Designing an antibody against a DUF4143 domain-containing protein

How does an antibody grip a surface where lysines and acidic side chains lie close together, with a tyrosine and a few nonpolar groups among them? Covering a charge takes away its water, so a binder must offer something in return. That is the problem posed by our target, a DUF4143 domain-containing protein from Bacteroidota.

Target sequence: MENLISSLPDGVTPWFYRTAAGAEIDLVIEVNARKKIAIEIKRSLSPSTSKGFAIGSEDVGATDCFIVYPHRERFALNKYTSAIPLLDMMKELRNIRSS

Starting antibody Fv, with heavy-chain and light-chain variable domains: VH: DVQLQESGPGLVKPSQSLSLTCTVTGYSITSISYWNWIRQFPGNELEWMGYISYDGDIYYNPSLKSRISITRDTSKNQFFLQLNPVTTEDTATYYCARDDIRKRIIAYWGQGTLVTVSA VL: DIKMTQSPSLMSASPGEKVTMTCSASSSIELVYWYQQKPRSSPKPWIYLTDRLLSGVPARFSGSGSGTSYSLTISSMEAEDAATYYCQQNSRNPETFGAGTKLEIK

Here is the predicted structure of the unmutated complex.
């Protein structure tokens, strides 16, 4: 978590999101009026999306979703969500201010 | 008022190429969303064929292997389907469609265009 | 690929009857989506995120399920509900649809 937050450009404020109904997003980042990133962190070597993450992503209006996991490969789980290594996610976050 | 309209030849011979255009009005294809091709066979079964994203990323259904190509022309606000070569099993109604990215559902469908593959 | 199996393929109901149709996934998925299609029309989005109704969908419709088993329920059949209903998953590429349940009015 701290490595991801420290990768954010100045002026970008992260959030977390949780509901009693089980929606959970570890990190929400508003890039601009039209782009919002949702991140879930998992320890599984075979990451999958969860119902709570998908529902939470709709609730917050996320446009780009990532599952950070402890492997080397970045790949698309589906249209909306990619599995991504921690270092690759940190690189993505450092570059979010580039138009 | 997002509108999608499919266009192209309604009859194609086997072993030739099927080419369709989706013309989009009321929404830019470079705005955040996903642009799909879906087809419906004469028995009413639906097959998702693939997409091109708002930033040009592409995914093809593996069932279509190297036969499918999806491209776009952002200056005309159009995206395209090419299927080559075709057989009579490719006879279907072809839809272009846009996601509602927040709801994650294919929300805006064209009217569909029937393509018959026949000798 | 995740195969979506809908049952029954065809059913009839009288006005006022409760209708339930099912959609099974070949492996566990998170969420399911439903579309309504009437003859000579495109599919319409109907239910998203398993149990949320699209705007304009009558409250008599509901969705439920988890894992590999999902359902669409109409609490009281009306003539306008006669249509074909498709379930869909987009949890894993490629996205896949069920073969549909055709619902007729008696």
């Amino acid at each position: 978590m701290e490595n991801l937050i420290s990768s954010l450009p100045d002026g970008v404020t992260p959030w977390f999101y949780r509901t009693a109904a089980g929606a959970e997003i570890d990190l929400v980042i508003e890039v601009n009026a039209r782009k919002k990133i949702a991140i879930e962190i998992k320890r599984s070597l075979s990451p999958s999306t969860s119902k709570g993450f998908a529902i939470g992503s709709e609730d917050v209006g996320a446009t780009d979703c990532f599952i950070v996991y402890p492997h080397r490969e970045r790949f698309a789980l589906n249209k909306y969500t990619s599995a991504i290594p921690l270092l690759d996610m940190m690189k993505e976050l450092r570059n979010i201010r580039s138009s | 008022d997002v509108q999608l309209q499919e266009s192209g030849p309604g009859l194609v011979k086997p072993s030739q190429s099927l080419s369709l255009t989706c013309t989009v009005t009321g929404y830019s294809i470079t705005s955040i969303s996903y642009w799909n091709w879906i087809r419906q066979f004469p028995g009413n079964e639906l097959e998702w064929m693939g997409y091109i994203s708002y930033d040009g990323d592409i995914y093809y259904n593996p069932s279509l292997k190297s036969r499918i190509s999806i491209t776009r022309d952002t200056s005309k606000n159009q995206f395209f389907l090419q299927l080559n070569p075709v057989t009579t099993e490719d006879t279907a109604t072809y839809y272009c469609a846009r996601d509602d990215i927040r709801k994650r559902i294919i929300a805006y469908w064209g009217q569909g265009t029937l393509v018959t593959v026949s000798a | 690929d995740i195969k979506m199996t809908q049952s029954p393929s065809l059913m009839s109901a009288s006005p006022g009857e409760k209708v339930t149709m099912t959609c099974s996934a070949s492996s566990s998925i998170e969420l399911v989506y439903w579309y309504q299609q009437k003859p000579r029309s495109s599919p319409k989005p109907w239910i998203y995120l398993t149990d949320r109704l699209l705007s304009g969908v009558p409250a008599r419709f509901s969705g439920s399920g988890s894992g590999t088993s999902y359902s669409l329920t109409i609490s009281s059949m009306e003539a306008e509900d006669a249509a074909t209903y498709y379930c869909q998953q987009n949890s894993r590429n490629p996205e896949t649809f069920g073969a549909g349940t055709k619902l007729e009015i008696k």

Every structure here is a model, and every effect on binding is computed from those models rather than measured. Numbering runs sequentially along each chain. Each variant is built on, and compared with, the best design so far, which we call the baseline.

Heavy-chain I101, in CDR-H3, rests against target Y80. Is a variant with I to V at this position worth pursuing for binding?

Result: Not for binding, which is predicted to be about the same, so the baseline stays. The shorter valine touches target T63 instead, perhaps trading one modest contact for another.

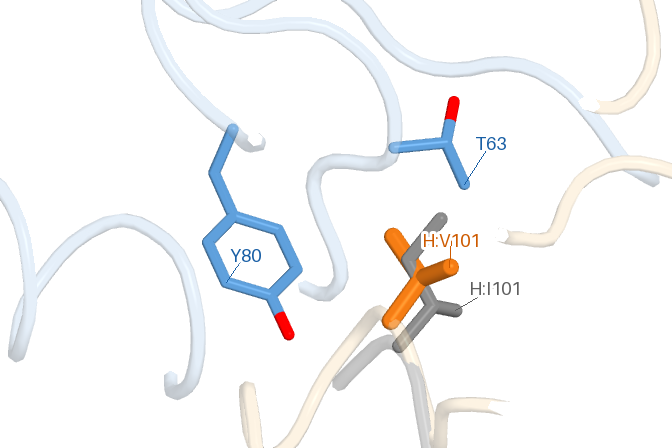
Heavy-chain I to V at position 101, with the old side chain gray, the new one orange, and target T63 and Y80 blue. Only one of the repeated predictions is pictured each time, with dashes for its possible hydrogen bonds; the description keeps to bonds found in a majority of the models.

Heavy-chain D99 in CDR-H3 forms a salt bridge with target K79 and a hydrogen bond to Y80, while light-chain N93 in CDR-L3 touches target N78. What verdict would you give D to S at position 99 with N to D at position 93?

Result: Neutral; predicted binding is flat, and neither edit is kept. The serine hydrogen-bonds to target K79, and the new aspartate grazes N78 and K79. Together they may offset the lost bridge.

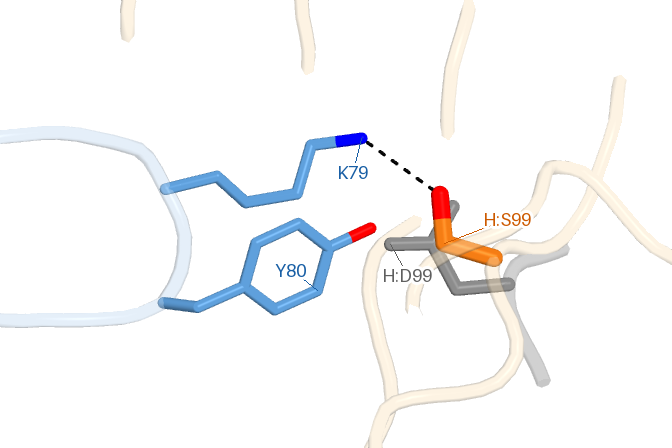
Heavy-chain D to S at position 99, beside target K79 and Y80.

Imagine two light-chain edits, D to S at position 51 and S to D at position 91. D51 in CDR-L2 has no lasting target contact; S91 in CDR-L3 hydrogen-bonds through its backbone to target N78. How would affinity compare?

Result: Higher predicted affinity, making this the baseline. Light-chain D91 keeps the backbone bond and adds a hydrogen bond to target T49, while heavy-chain R104 gains contacts with target A54 and Y80. The carboxylate's longer reach may help, but we cannot separate the edits.

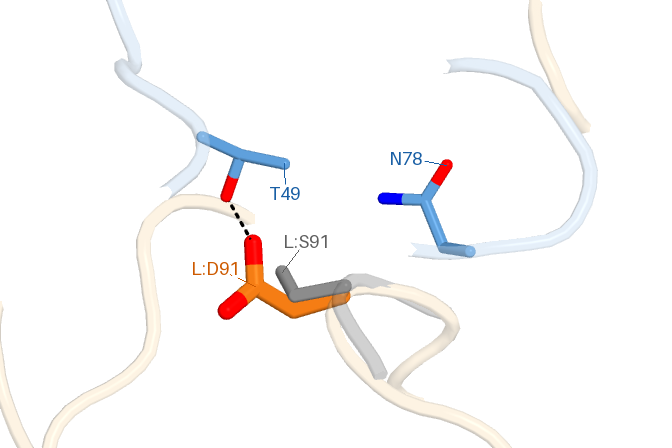
Light-chain S to D at position 91, beside target T49 and N78.

Heavy-chain Y34 in CDR-H1 lies against target K79 and hydrogen-bonds to its backbone. If we introduce Y to H at position 34, should we expect improvement?

Result: Yes, improvement is expected, and histidine joins the baseline. It contacts both target K79 and Y80, though this model lacks the hydrogen bond. The smaller polar ring may fit the pair more comfortably.

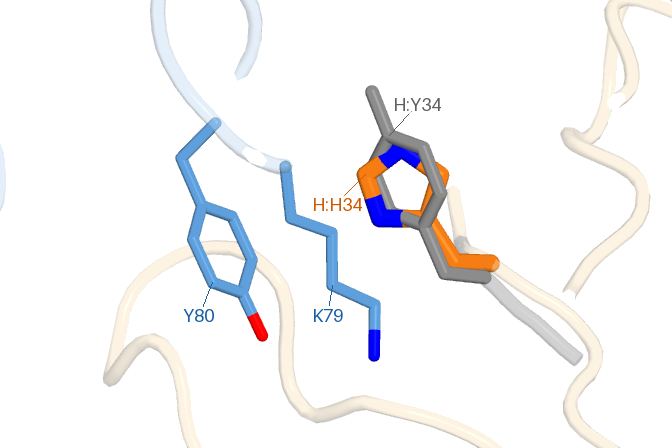
Heavy-chain Y to H at position 34, beside target K79 and Y80.

Now evaluate heavy-chain Y to L at position 54 with D to G at position 99. Y54 in CDR-H2 hydrogen-bonds to target D64, and D99 engages target K79 and Y80. How does this variant compare?

Result: It is predicted to underperform the baseline. Neither replacement holds a target contact. Unlike the earlier serine, glycine offers the lysine no polar side chain, although losing the tyrosine's bond could matter too.

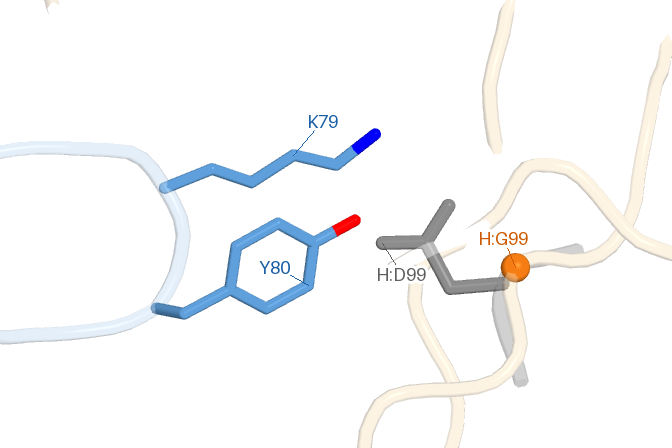
Heavy-chain D to G at position 99, beside target K79 and Y80.

Light-chain L31 in CDR-L1 leans on K51 in a target helix. Is L to K at position 31 worth pursuing?

Result: No, it is predicted to bind far worse. The new lysine makes no stable target contact, and heavy-chain R102 loses its bonds to target R34 and G61. Leucine probably suits the hydrocarbon stem of target K51, whereas a second lysine brings like charges together.

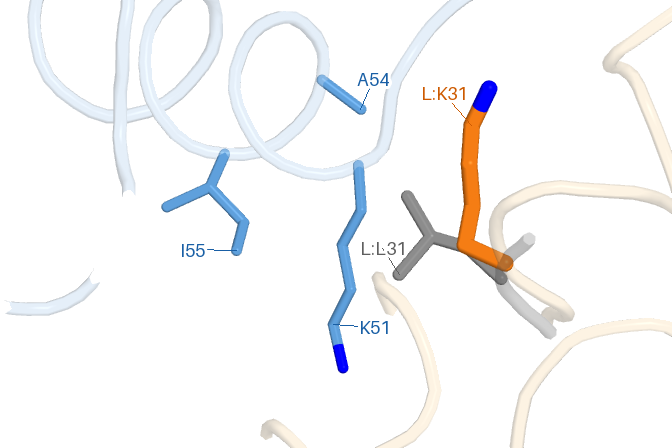
Light-chain L to K at position 31, with target K51, A54 and I55.

What verdict would you give light-chain L to I at position 31 with N to S at position 93? The existing residues touch target K51 and N78, respectively.

Result: Unfavourable; computed binding goes down. Isoleucine still meets target K51, but serine only brushes target L77. Either the altered branching or the lost N78 contact could be responsible.

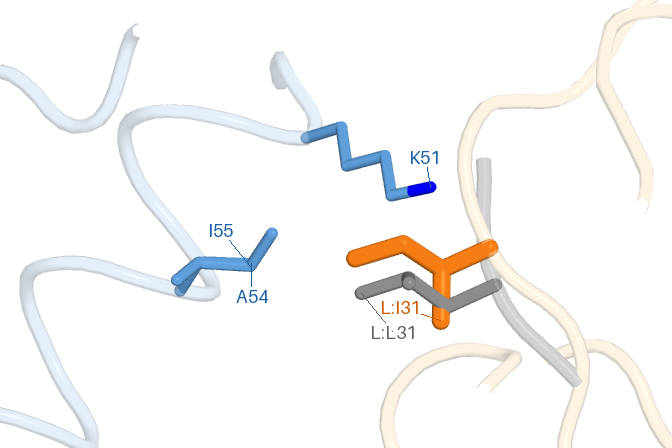
Light-chain L to I at position 31, with target K51, A54 and I55.

Target K79 lies against heavy-chain Y51 in CDR-H2, grazes heavy-chain I106 in CDR-H3 and forms a salt bridge with light-chain E95 in CDR-L3. Imagine Y to E at position 51, I to Q at position 106 and E to D at position 95. How would affinity compare?

Result: Lower modelled affinity than the baseline. Both new acids bridge to target K79, and glutamine remains marginal. However, heavy-chain N36 loses its hydrogen bond to that lysine, and light-chain D91 its bond to target T49. Extra charge apparently cannot repay a disturbed network.

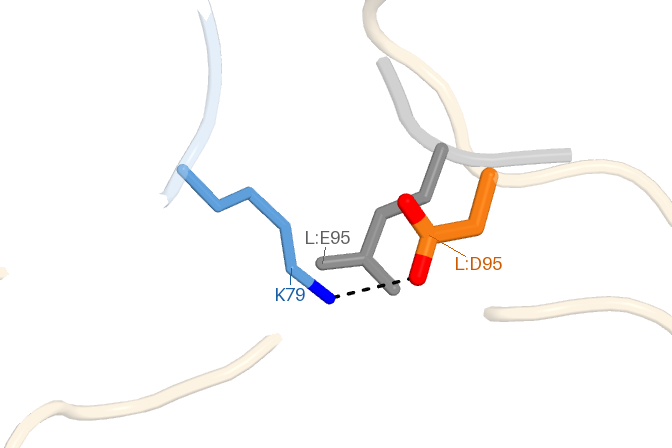
Light-chain E to D at position 95, beside target K79.

Light-chain L31 touches target K51, and light-chain L49 in CDR-L2 touches target E58. If we introduce L to I at position 31 and L to Y at position 49, should the binder improve?

Result: No, expect a large decline. Isoleucine keeps its contact, while tyrosine spreads over target A54, I55 and E58 and hydrogen-bonds to the A54 backbone. Yet heavy-chain contacts with target R34, K35 and T63 are lost. The bulky ring may shift the antibody, though the contacts hardly explain so large a drop.

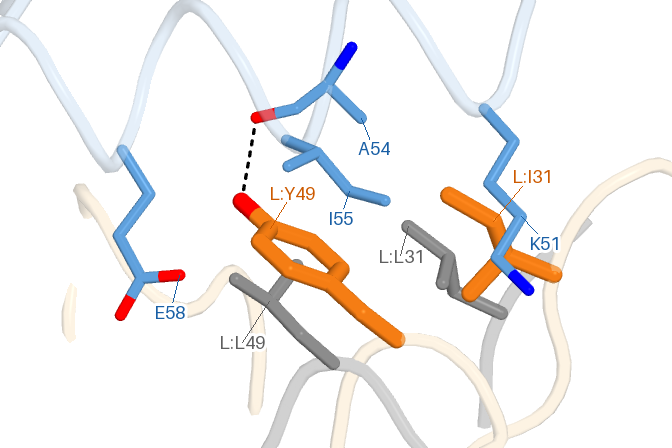
Light-chain L to Y at position 49 and L to I at position 31, with target K51, A54, I55 and E58.

Evaluate heavy-chain R to P at position 102, together with light-chain L to I at position 54 and N to F at position 93. R102 in CDR-H3 hydrogen-bonds to the backbones of target R34 and G61, L54 in CDR-L2 has no persistent contact, and N93 touches target N78. How does this variant fare?

Result: It is predicted to outperform the baseline and replaces it. Proline gives up those bonds but sits against target E58 and G61, and heavy-chain K103 now reaches E58. Phenylalanine covers target N78 and K79, while isoleucine stays out of contact. A stiffer loop and broader packing are plausible reasons, with no single edit isolated.

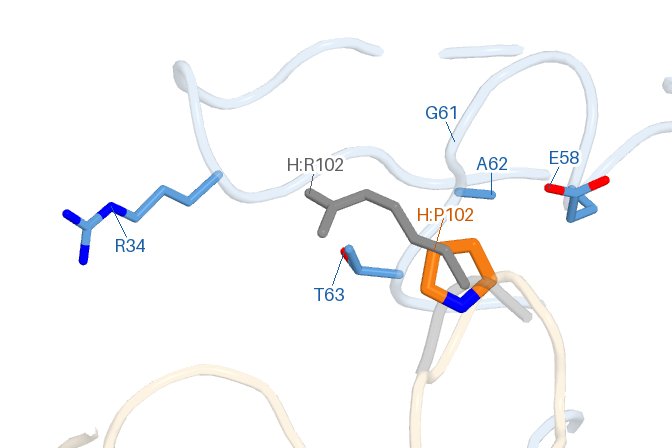
Heavy-chain R to P at position 102, with target R34, E58, G61 and T63.

Light-chain L31 rests on target K51, and light-chain D91 hydrogen-bonds to target T49 and N78. Is L to F at position 31 with D to L at position 91 worth pursuing?

Result: No, it is predicted to bind worse. Phenylalanine reaches target K51, A54 and I55, but leucine keeps only the backbone bond to target N78. The lost T49 bond may outweigh the added packing, or the ring may crowd the helix.

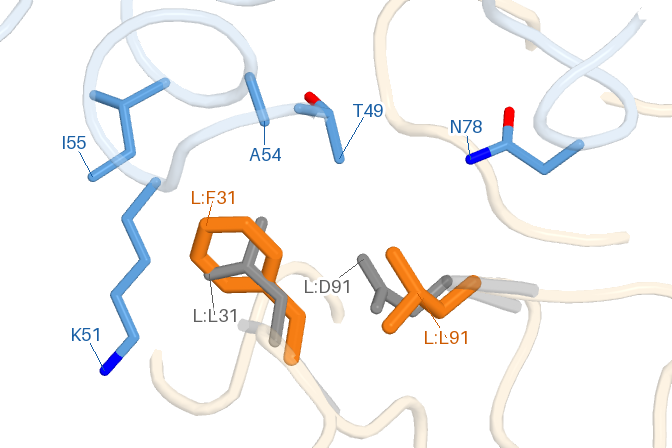
Light-chain L to F at position 31 and D to L at position 91, with target T49, K51, A54, I55 and N78.

Heavy-chain R104 in CDR-H3 lies along target A54 and Y80, and its backbone hydrogen-bonds to Y80. What verdict would you give R to G at position 104?

Result: Unfavourable; predicted binding falls. The backbone bond survives, but the packing disappears. This suggests that the long side chain contributes, and glycine may also loosen the loop.

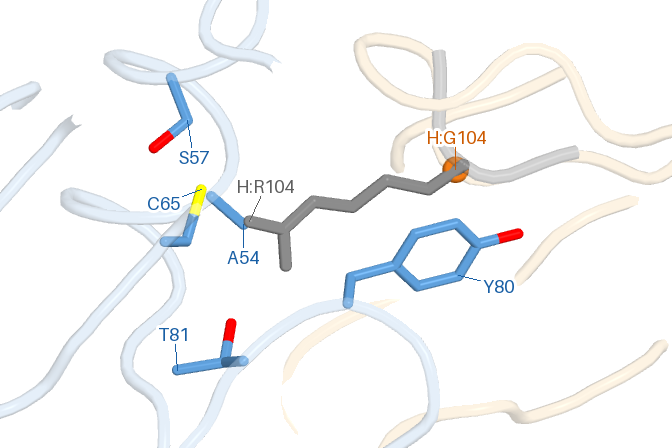
Heavy-chain R to G at position 104, with target A54, S57, C65, Y80 and T81.

Imagine heavy-chain I to W at position 32 and I to L at position 106, plus light-chain E to R at position 95. I32 in CDR-H1 contacts target K35 and T63, I106 skims target K79, and E95 pairs with that lysine's charge. How would affinity compare?

Result: Far lower predicted affinity. The variant cannot be placed reliably on the target, so we have no new contacts to read. Charge reversal beside target K79 is a reasonable suspect, as is tryptophan's bulk.

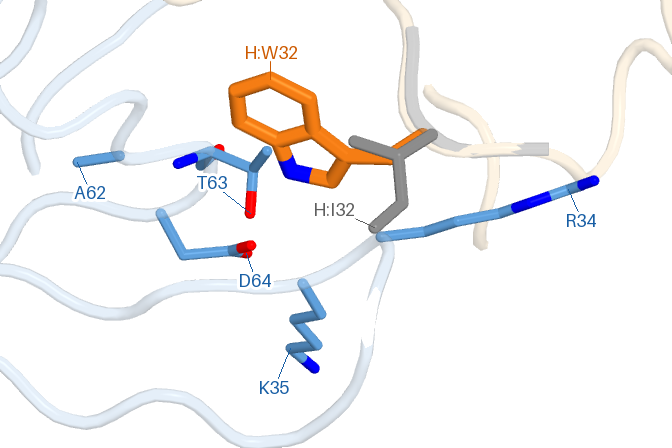
Heavy-chain I to W at position 32, laid onto the baseline's pose, with target R34, K35, T63 and D64.

Heavy-chain P102 meets target E58 and G61, nearby heavy-chain I105 brushes target Y80, and light-chain D91 bonds to target T49 and N78. Should we expect improvement from P to L at position 102, I to V at position 105 and D to F at position 91?

Result: No, expect a decline. Leucine retains only target G61, heavy-chain K103 leaves target E58, and valine stays peripheral. Phenylalanine touches target T49 without hydrogen-bonding to it. Either weakened region could account for the loss.

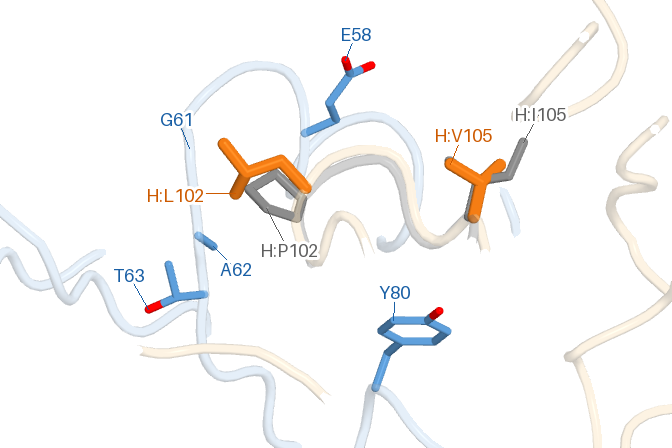
Heavy-chain P to L at position 102 and I to V at position 105, with target E58, G61 and Y80.

Light-chain R52 in CDR-L2 forms salt bridges with target E58 and D59, and heavy-chain P102 touches target E58 and G61. How would you evaluate R to I at position 52 with P to L at position 102?

Result: It is predicted to underperform the baseline. Isoleucine forfeits both bridges, and heavy-chain positions 102 and 103 again lose target E58. That repetition suggests proline holds the loop against this acidic patch, though the missing charge probably costs something too.

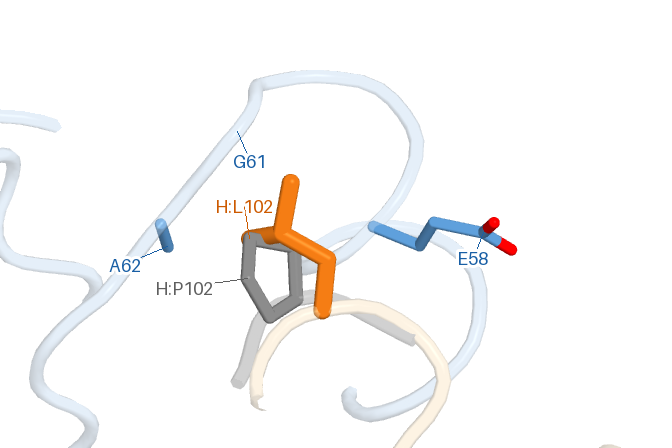
Heavy-chain P to L at position 102, with target E58, G61 and A62.

Consider light-chain I to V at position 29, R to K at position 52 and N to Y at position 90. I29 in CDR-L1 has no regular target contact, R52 bridges target E58 and D59, and N90 in CDR-L3 touches target Y80. Is this variant worth pursuing?

Result: No, modelled binding is worse. Lysine preserves both bridges, valine stays uninvolved, and tyrosine contacts target N78 and Y80. However, the backbone bonds to those residues from light-chain D91 and heavy-chain R104 vanish, perhaps displaced by the larger ring.

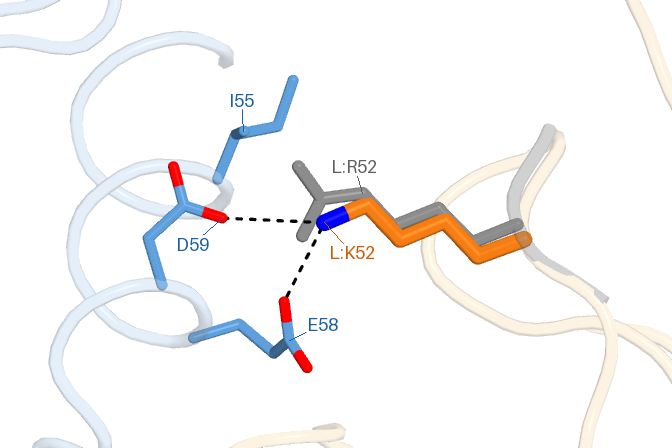
Light-chain R to K at position 52, with target I55, E58 and D59.

The best design overall therefore carries heavy-chain H34 and P102 with light-chain S51, I54, D91 and F93. It is predicted to bind far better than the start, and its interface is modelled with confidence.

Final sequence: VH: DVQLQESGPGLVKPSQSLSLTCTVTGYSITSISHWNWIRQFPGNELEWMGYISYDGDIYYNPSLKSRISITRDTSKNQFFLQLNPVTTEDTATYYCARDDIPKRIIAYWGQGTLVTVSA VL: DIKMTQSPSLMSASPGEKVTMTCSASSSIELVYWYQQKPRSSPKPWIYLTSRLISGVPARFSGSGSGTSYSLTISSMEAEDAATYYCQQNDRFPETFGAGTKLEIK

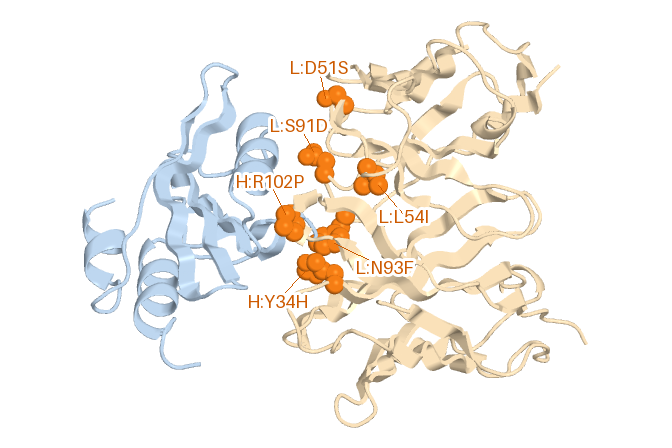
The final complex, with the target pale blue, the binder pale orange and side chains changed from the start as orange spheres.

What, then, does this target want? The predictions favour a closely fitted, partly polar pocket around target K79 and Y80. Heavy-chain D99 and light-chain E95 supply negative charge, heavy-chain N36 adds a hydrogen bond, and heavy-chain H34, Y51 and R104 provide packing alongside light-chain F93. Single edits support histidine over tyrosine at heavy-chain 34 and arginine over glycine at 104, while 101 accepts isoleucine or valine.

Along the target helix, they favour leucine at light-chain 31 against target K51. Less certainly, because the edits come in groups, they favour a positive side chain at light-chain 52 for target E58 and D59, proline at heavy-chain 102, and aspartate at light-chain 91 for target T49.

They discourage positive charges facing the target's lysines, glycine in place of contacting CDR-H3 side chains, and extra bulk or charge that gains a local contact at the expense of hydrogen bonds elsewhere.